A nanobody against a Rhodobacterales toxin

A tryptophan, with its broad aromatic ring, sits on a helix in the site where this nanobody meets its target, a toxin from Rhodobacterales or possibly one domain of it. All structures here are predicted, and every change in binding is a computational model's assessment rather than a measurement.

Target sequence: MKDLRLSDRAQSDMAEIWTYSFETFGAVQAERYIRDIHSVFIALCTGSARWHPADDLRQGYRRARVGSHFVFFVETGDAVEVVRVLHQRMDAGRWV

Starting nanobody: EVQLVESGGGLVQAGGSLRLSCVASGITLSINNKAWYRQPPGNERDWVATIIGGNIKYADSVKGRFTVSRDNAKNTLYLQMNSLEPEDTATYYCWDLFTFIWGQGTLVTVSS

The two are predicted to dock like this:
Amino acid sequence: MKDLRLSDRAQSDMAEIWTYSFETFGAVQAERYIRDIHSVFIALCTGSARWHPADDLRQGYRRARVGSHFVFFVETGDAVEVVRVLHQRMDAGRWV
Amino acid sequence: EVQLVESGGGLVQAGGSLRLSCVASGITLSINNKAWYRQPPGNERDWVATIIGGNIKYADSVKGRFTVSRDNAKNTLYLQMNSLEPEDTATYYCWDLFTFIWGQGTLVTVSS
């Protein structure tokens, strides 16, 4: 299993997702959604998640879907580095 | 290795106070993205409070009685629990929202 790393921006993205979910749906749903995102992080680290190339944004970038968001990441021999977690309607070229 | 270690639990009479600590160790943990949960004996884990992005949210059942604070230099999150009631009896856990790392917990017992 590869190491999981979150960039500072990815951590901020997760905080914004939790806050929106909490304000809209309450603490239970916010935790559930964050758990769903984290499950995708783990699946990427084990090699069991589906992903698609995102080389159009930057060479070597990949994306995986979870709920209404995309997880943008790079993968090395030792780690999965989550770069951003962005809502599917956001312009990834502007925010990645 | 990333770890969360809770401390400060114990036996206290109803109406009393305790302060719990959660010390985060590891190179990437931010004390600003954590939560307190509690698990009463024989029950499911309940959300208590979350600190995220400098903002703090509380469950209705503890609002006004519990206060979260932090010491970033010590990588320590605190839960000040005042006006404790027997229903506050639980194992209290610190949780990292992003890595899903849980501490081992600290037991709080509130006697009537």

Numbering is sequential along each chain. The tryptophan is the target's W18, initially surrounded by the binder's T50, I52 and K57 from the CDR2 loop and L97 from CDR3. Framework residues reach the target's F22, A27 and E31, while the rest of CDR3 meets its L6, Q11, M14, R35 and H38. Replacements are always in the binder, and each mutant is built on and compared with the baseline, the best design so far.

The first mutant combines L to I at position 97 with T to N at position 99, and the pair is expected to hurt. Residue 97 leaves the target's W18 for I34, while residue 99 loses a backbone hydrogen bond to the target's H38. Either change could be responsible, and neither is kept.

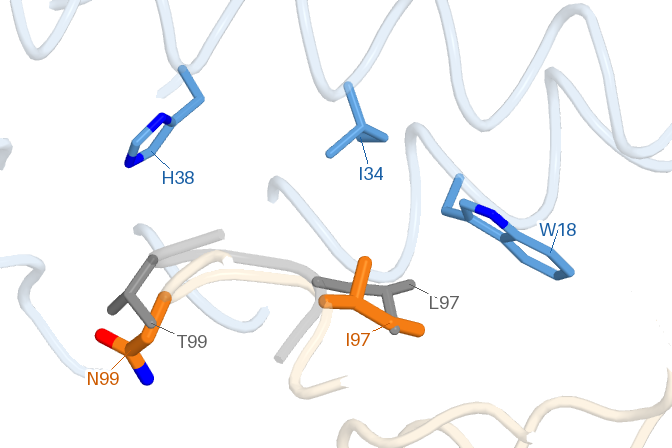
L to I at position 97 and T to N at position 99 near target W18, I34 and H38, with old side chains gray, new ones orange and target residues blue. The close-ups each come from a single predicted structure, whose polar contacts are dashed; the text counts only contacts that most of the models share.

With I to V at position 52 and F to K at position 100, the modelled interaction gets stronger. The smaller valine keeps the target's W18 but releases A15. The lysine gives up the target's H38 and lies against R35, an unpromising pairing of positive charges. However, the pose shifts: the binder's N55 now touches the target's A15 and W18 and hydrogen-bonds to the A15 backbone, while some contacts with E31 and A27 disappear. The new seating may explain the gain. Both replacements enter the baseline.

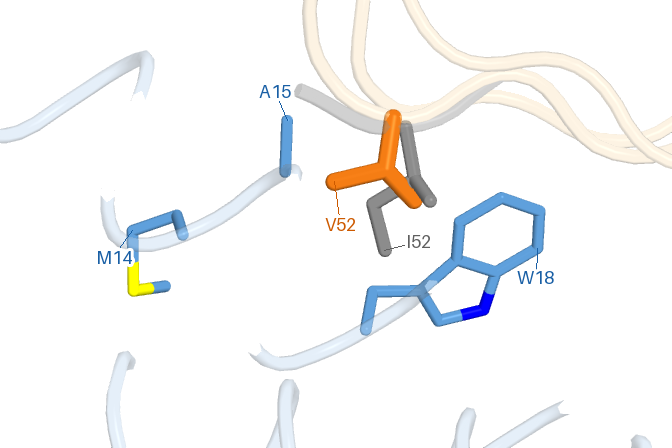
I to V at position 52 near target M14, A15 and W18, with the old binder laid onto the new pose.

Changing I to P at position 56 and K to Y at position 57 is predicted to be strongly deleterious. The isoleucine only grazes the target's W18, but the lysine lies along W18 and F22 and forms a salt bridge with E23. Tyrosine cannot supply that charge, and proline may distort the backbone. The mutant cannot be placed reliably, so these explanations remain tentative and the baseline stands.

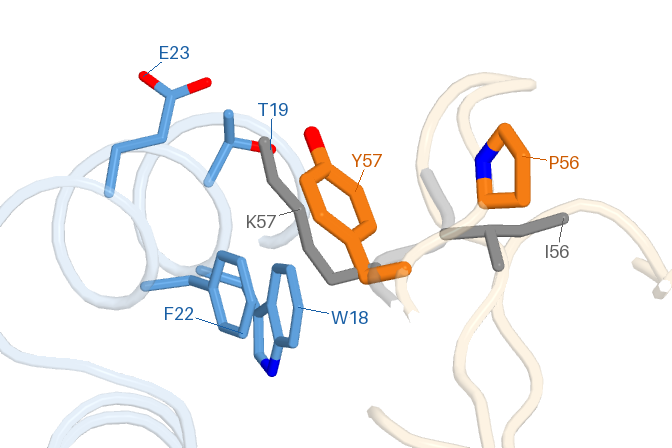
I to P at position 56 and K to Y at position 57 beside target W18, T19, F22 and E23.

For T to F at position 50, the predicted effect is strongly negative. The compact threonine rests against the target's W18, and with phenylalanine no dependable arrangement of the complex emerges. There is probably too little room for another ring, so threonine stays.

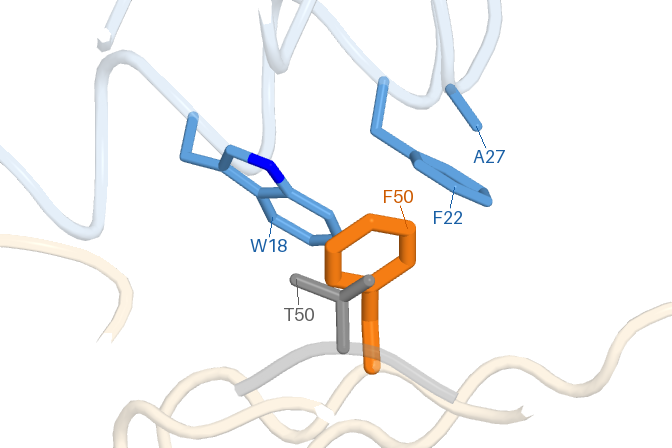
T to F at position 50 near target W18, F22 and A27.

The next mutant, L to I at position 97 alone, outperforms the baseline in silico and replaces it. Isoleucine preserves the contact with the target's E31 and the backbone hydrogen bond to R35, and adds a hydrophobic contact with I34. Its branch close to the backbone may suit this spot. The first mutant also carried it, but with a second replacement and before the pose shifted.

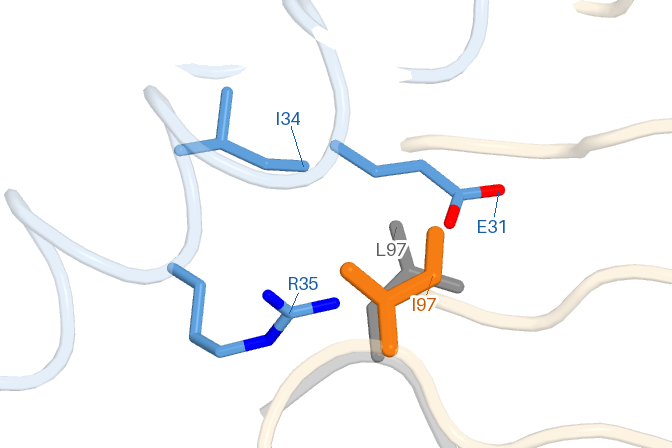
L to I at position 97 beside target E31, I34 and R35.

Replacing L with S at position 29, in CDR1, is expected to hurt greatly. Neither side chain touches the target consistently, so local contacts do not explain this. Elsewhere, the binder's K57 loses packing against the target's E23, and its W95 loses a hydrogen bond to the target's E31, suggesting an indirect effect. Leucine stays.

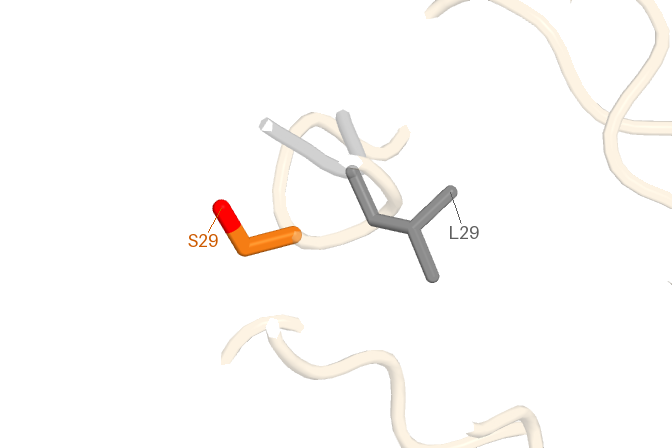
L to S at position 29, with the old binder laid onto the new pose and no target residue close enough to draw.

After K to A at position 57, the modelled interaction gets much weaker, and the mutant is discarded. Alanine has neither the long carbon chain that covers the target's W18 and F22 nor the charge that pairs with E23, and the complex has no trustworthy pose. This single replacement shows that the prediction depends on the lysine, without separating its two roles.

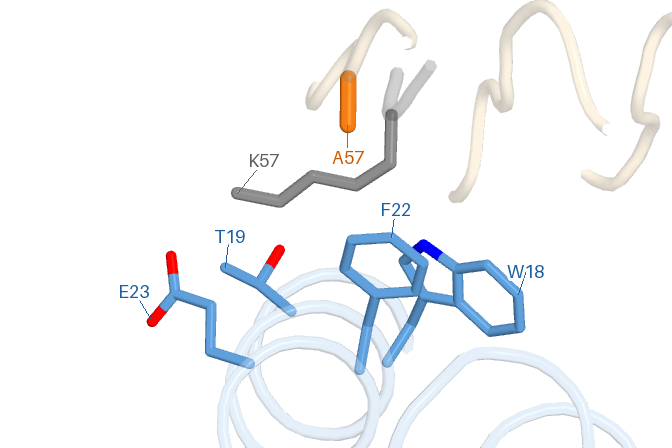
K to A at position 57 beside target W18, T19, F22 and E23.

Together, N to A at position 33 and T to N at position 99 are predicted to be beneficial. Alanine brushes the target's I34, where asparagine has no stable contact, and residue 99 stays clear of the target in both forms. A small nonpolar group may suit the space near I34, but so light a touch explains little. Both replacements are carried forward.

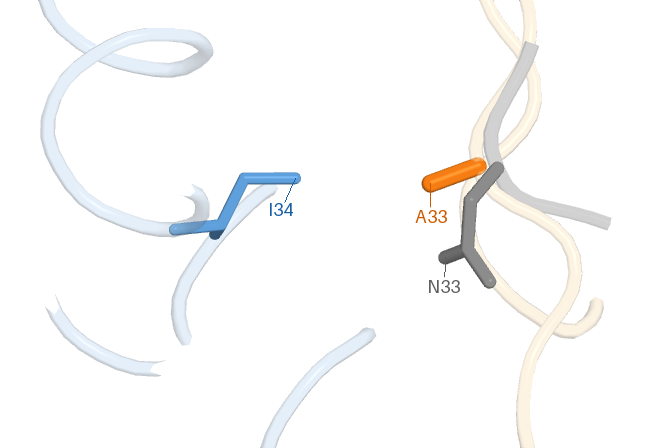
N to A at position 33 beside target I34.

The mutant with L to S at position 29 and I to L at position 97 is predicted to be neutral. Either residue at position 29 just skims the target's H38. Leucine at position 97 loses the target's I34 but retains E31 and the backbone bond to R35, apparently enough in this setting. The baseline is unchanged.

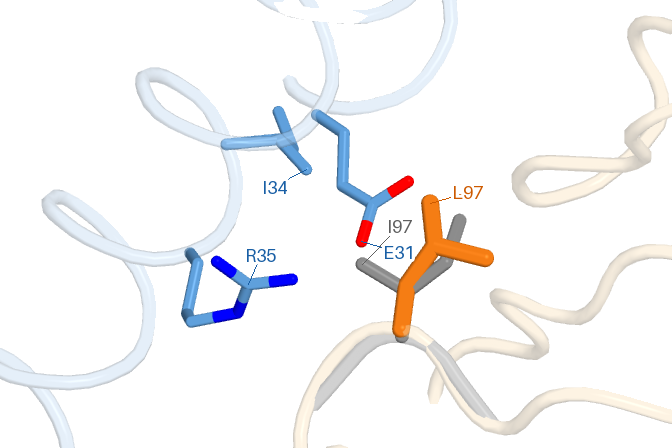
I to L at position 97 beside target E31, I34 and R35.

Combining A to L at position 33 with I to V at position 97 underperforms badly in silico. The bulkier residue 33 grazes the target's W18 instead of I34, while the shorter residue 97 loses both I34 and the backbone bond to R35. The binder's V52 and N55 also lose packing. Crowding at one position, poor reach at the other, or both could be responsible, and neither replacement is kept.

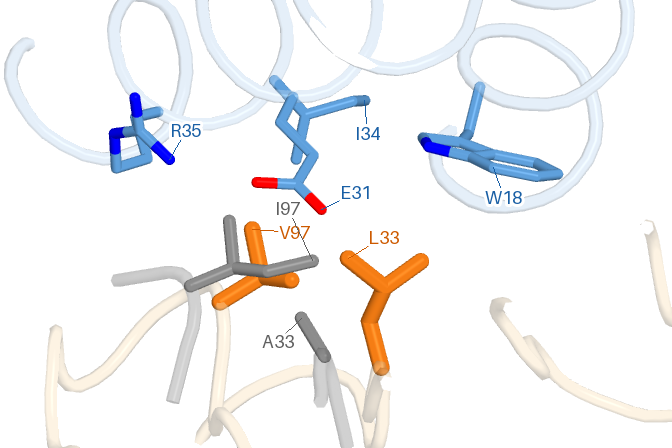
A to L at position 33 and I to V at position 97 near target W18, E31, I34 and R35.

On the present baseline, L to S at position 29 alone is expected to make little difference and is not adopted. Only a faint contact with the target's H38 disappears. The earlier large penalty for this replacement therefore seems to depend on the surrounding design. This result also suggests that returning to leucine at position 97 costs little here.

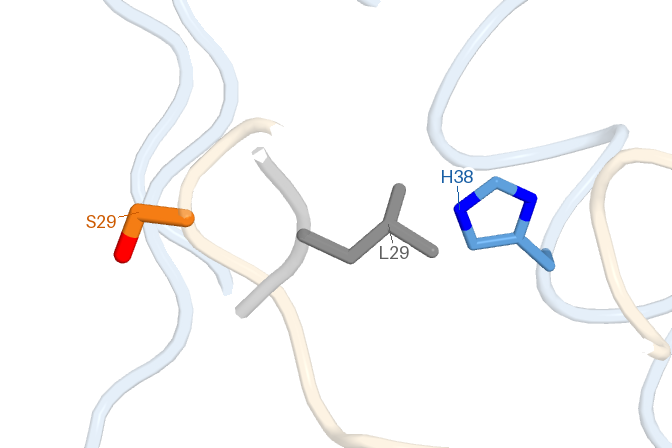
L to S at position 29 near target H38.

The predicted effect of S to T at position 30 with V to I at position 52 is negative. Residue 30 remains at the fringe of the target's L6 and Q11. The larger residue 52 keeps W18 but trades I34 for A15. The binder's I97 also loses I34 and its K57 loses packing against E23, although its Y37 gains a hydrogen bond to the target's E31. The extra bulk may unsettle the fit, but its role is not isolated. The baseline holds.

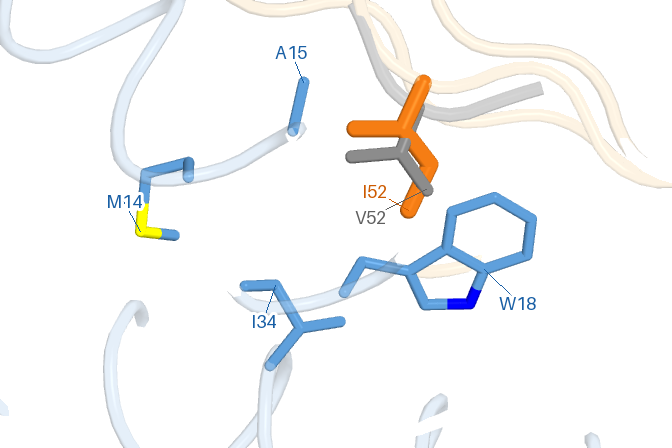
V to I at position 52 among target M14, A15, W18 and I34.

Introducing N to F at position 32 and G to D at position 54 is expected to help. Phenylalanine lies against the target's Q11 and M14, where asparagine has no lasting contact, and methionine is a good partner for an aromatic ring. Residue 54 still only skims A15. The binder's T28 and L29 now reach the target's strand residues L4 and L6, and its F98 takes over from its I31 against M14 while leaving R35. The wider nonpolar contact plausibly explains the gain, though the replacements are not tested separately. Both join the baseline.

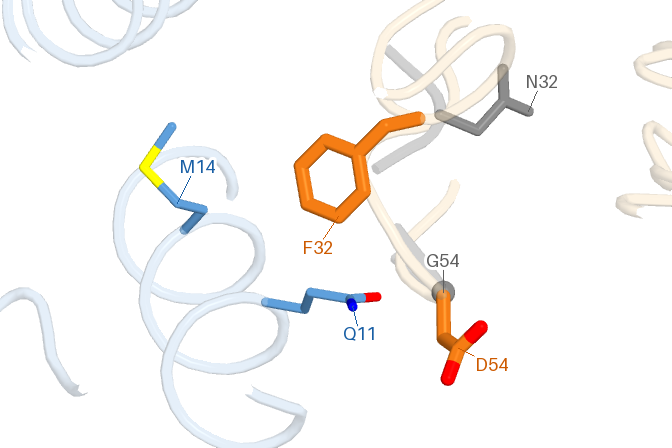
N to F at position 32 and G to D at position 54, with target Q11 and M14.

With L to N at position 29 and G to R at position 53, the modelled interaction stays about the same. Where glycine only brushes the target's A15, arginine forms a salt bridge with D8, hydrogen-bonds to its backbone and to S12, and rests against Q11. However, residue 29 leaves the target's L6, the binder's T28 leaves L4, and its F32 leaves Q11 and M14. Polar gains may be offset by lost packing. Neither replacement is kept.

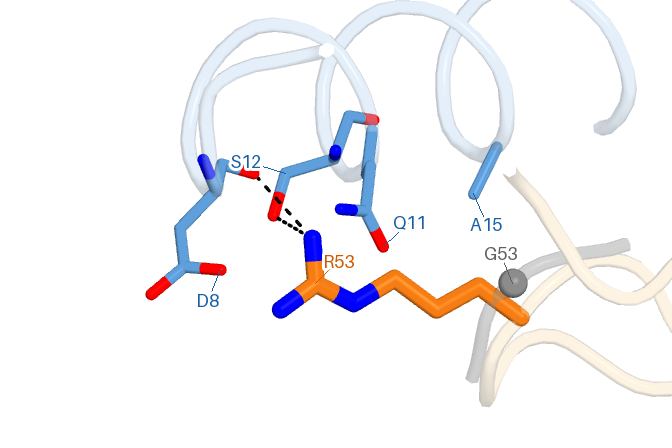
G to R at position 53 with target D8, Q11, S12 and A15.

Changing I to T at position 56 is predicted to be neutral, and isoleucine stays. Both side chains make only glancing contact with the target's W18, which probably explains why a smaller, more polar residue is tolerated.

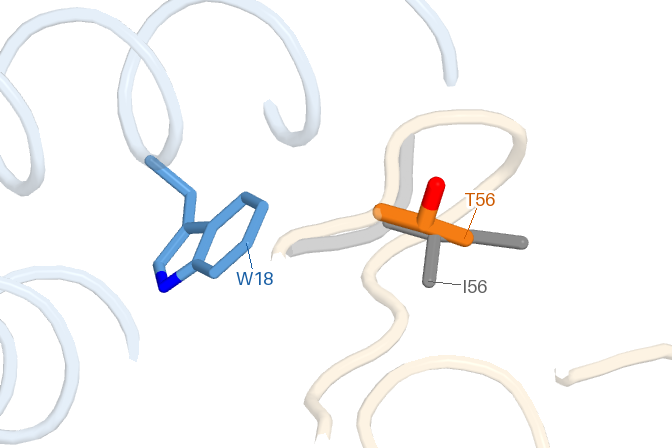
I to T at position 56 near target W18.

A mutant carrying G to A at position 53 and N to V at position 55 underperforms in silico. Alanine only grazes the target's Q11 and A15. Valine still touches A15 and W18, but lacks the amide that lets asparagine hydrogen-bond to the A15 backbone and to T19. The binder also releases the target's L4 and L6, while its Y37 gains a hydrogen bond to E31. The missing amide is a likely contributor, and neither replacement is adopted.

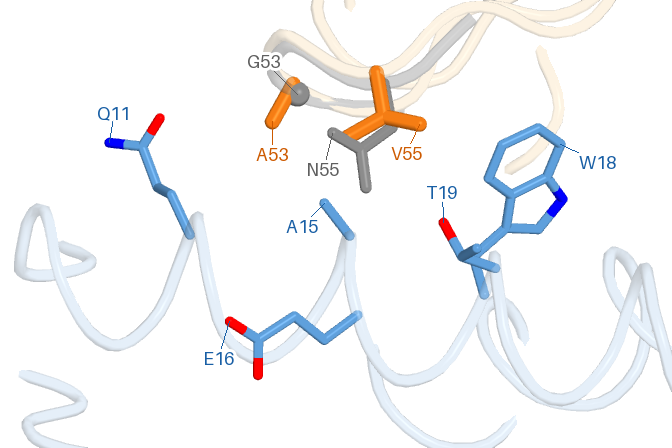
G to A at position 53 and N to V at position 55 near target Q11, A15, E16, W18 and T19.

The best design is thus the last baseline, which differs from the start at F32, A33, V52, D54, I97, N99 and K100. It far outperforms the start in silico, and its interface is predicted with confidence.

Final nanobody: EVQLVESGGGLVQAGGSLRLSCVASGITLSIFAKAWYRQPPGNERDWVATIVGDNIKYADSVKGRFTVSRDNAKNTLYLQMNSLEPEDTATYYCWDIFNKIWGQGTLVTVSS

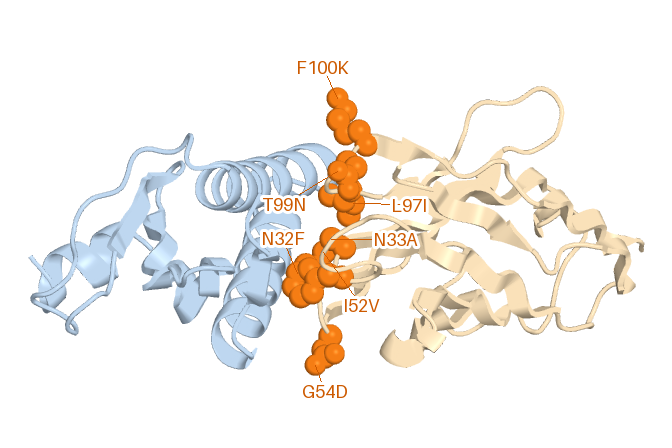
The final complex, with the target pale blue, the binder pale orange and side chains that differ from the start as orange spheres.

The predictions favor a binder that surrounds the target's W18 with compact side chains at positions 50 and 52, an amide at 55 that bonds to the target's A15 and T19, and a long, positive residue at 57 that crosses F22 to reach E23. On the other helix, they favor isoleucine or leucine at binder position 97, with its backbone bonded to the target's R35, alongside the binder's W95 bonded to E31. The favored design also has a small residue at 33, aromatic rings at 32 and 98 against the target's M14, and CDR1 packing against L4 and L6, although these features are not tested separately.

The clearest things to avoid, by these predictions, are a large ring at binder position 50 and loss of the lysine at 57. Paired replacements also caution against enlarging residues 33 or 52, shortening 97 or removing the amide at 55. Position 56 tolerates threonine, while the effect of changing position 29 depends on the rest of the design.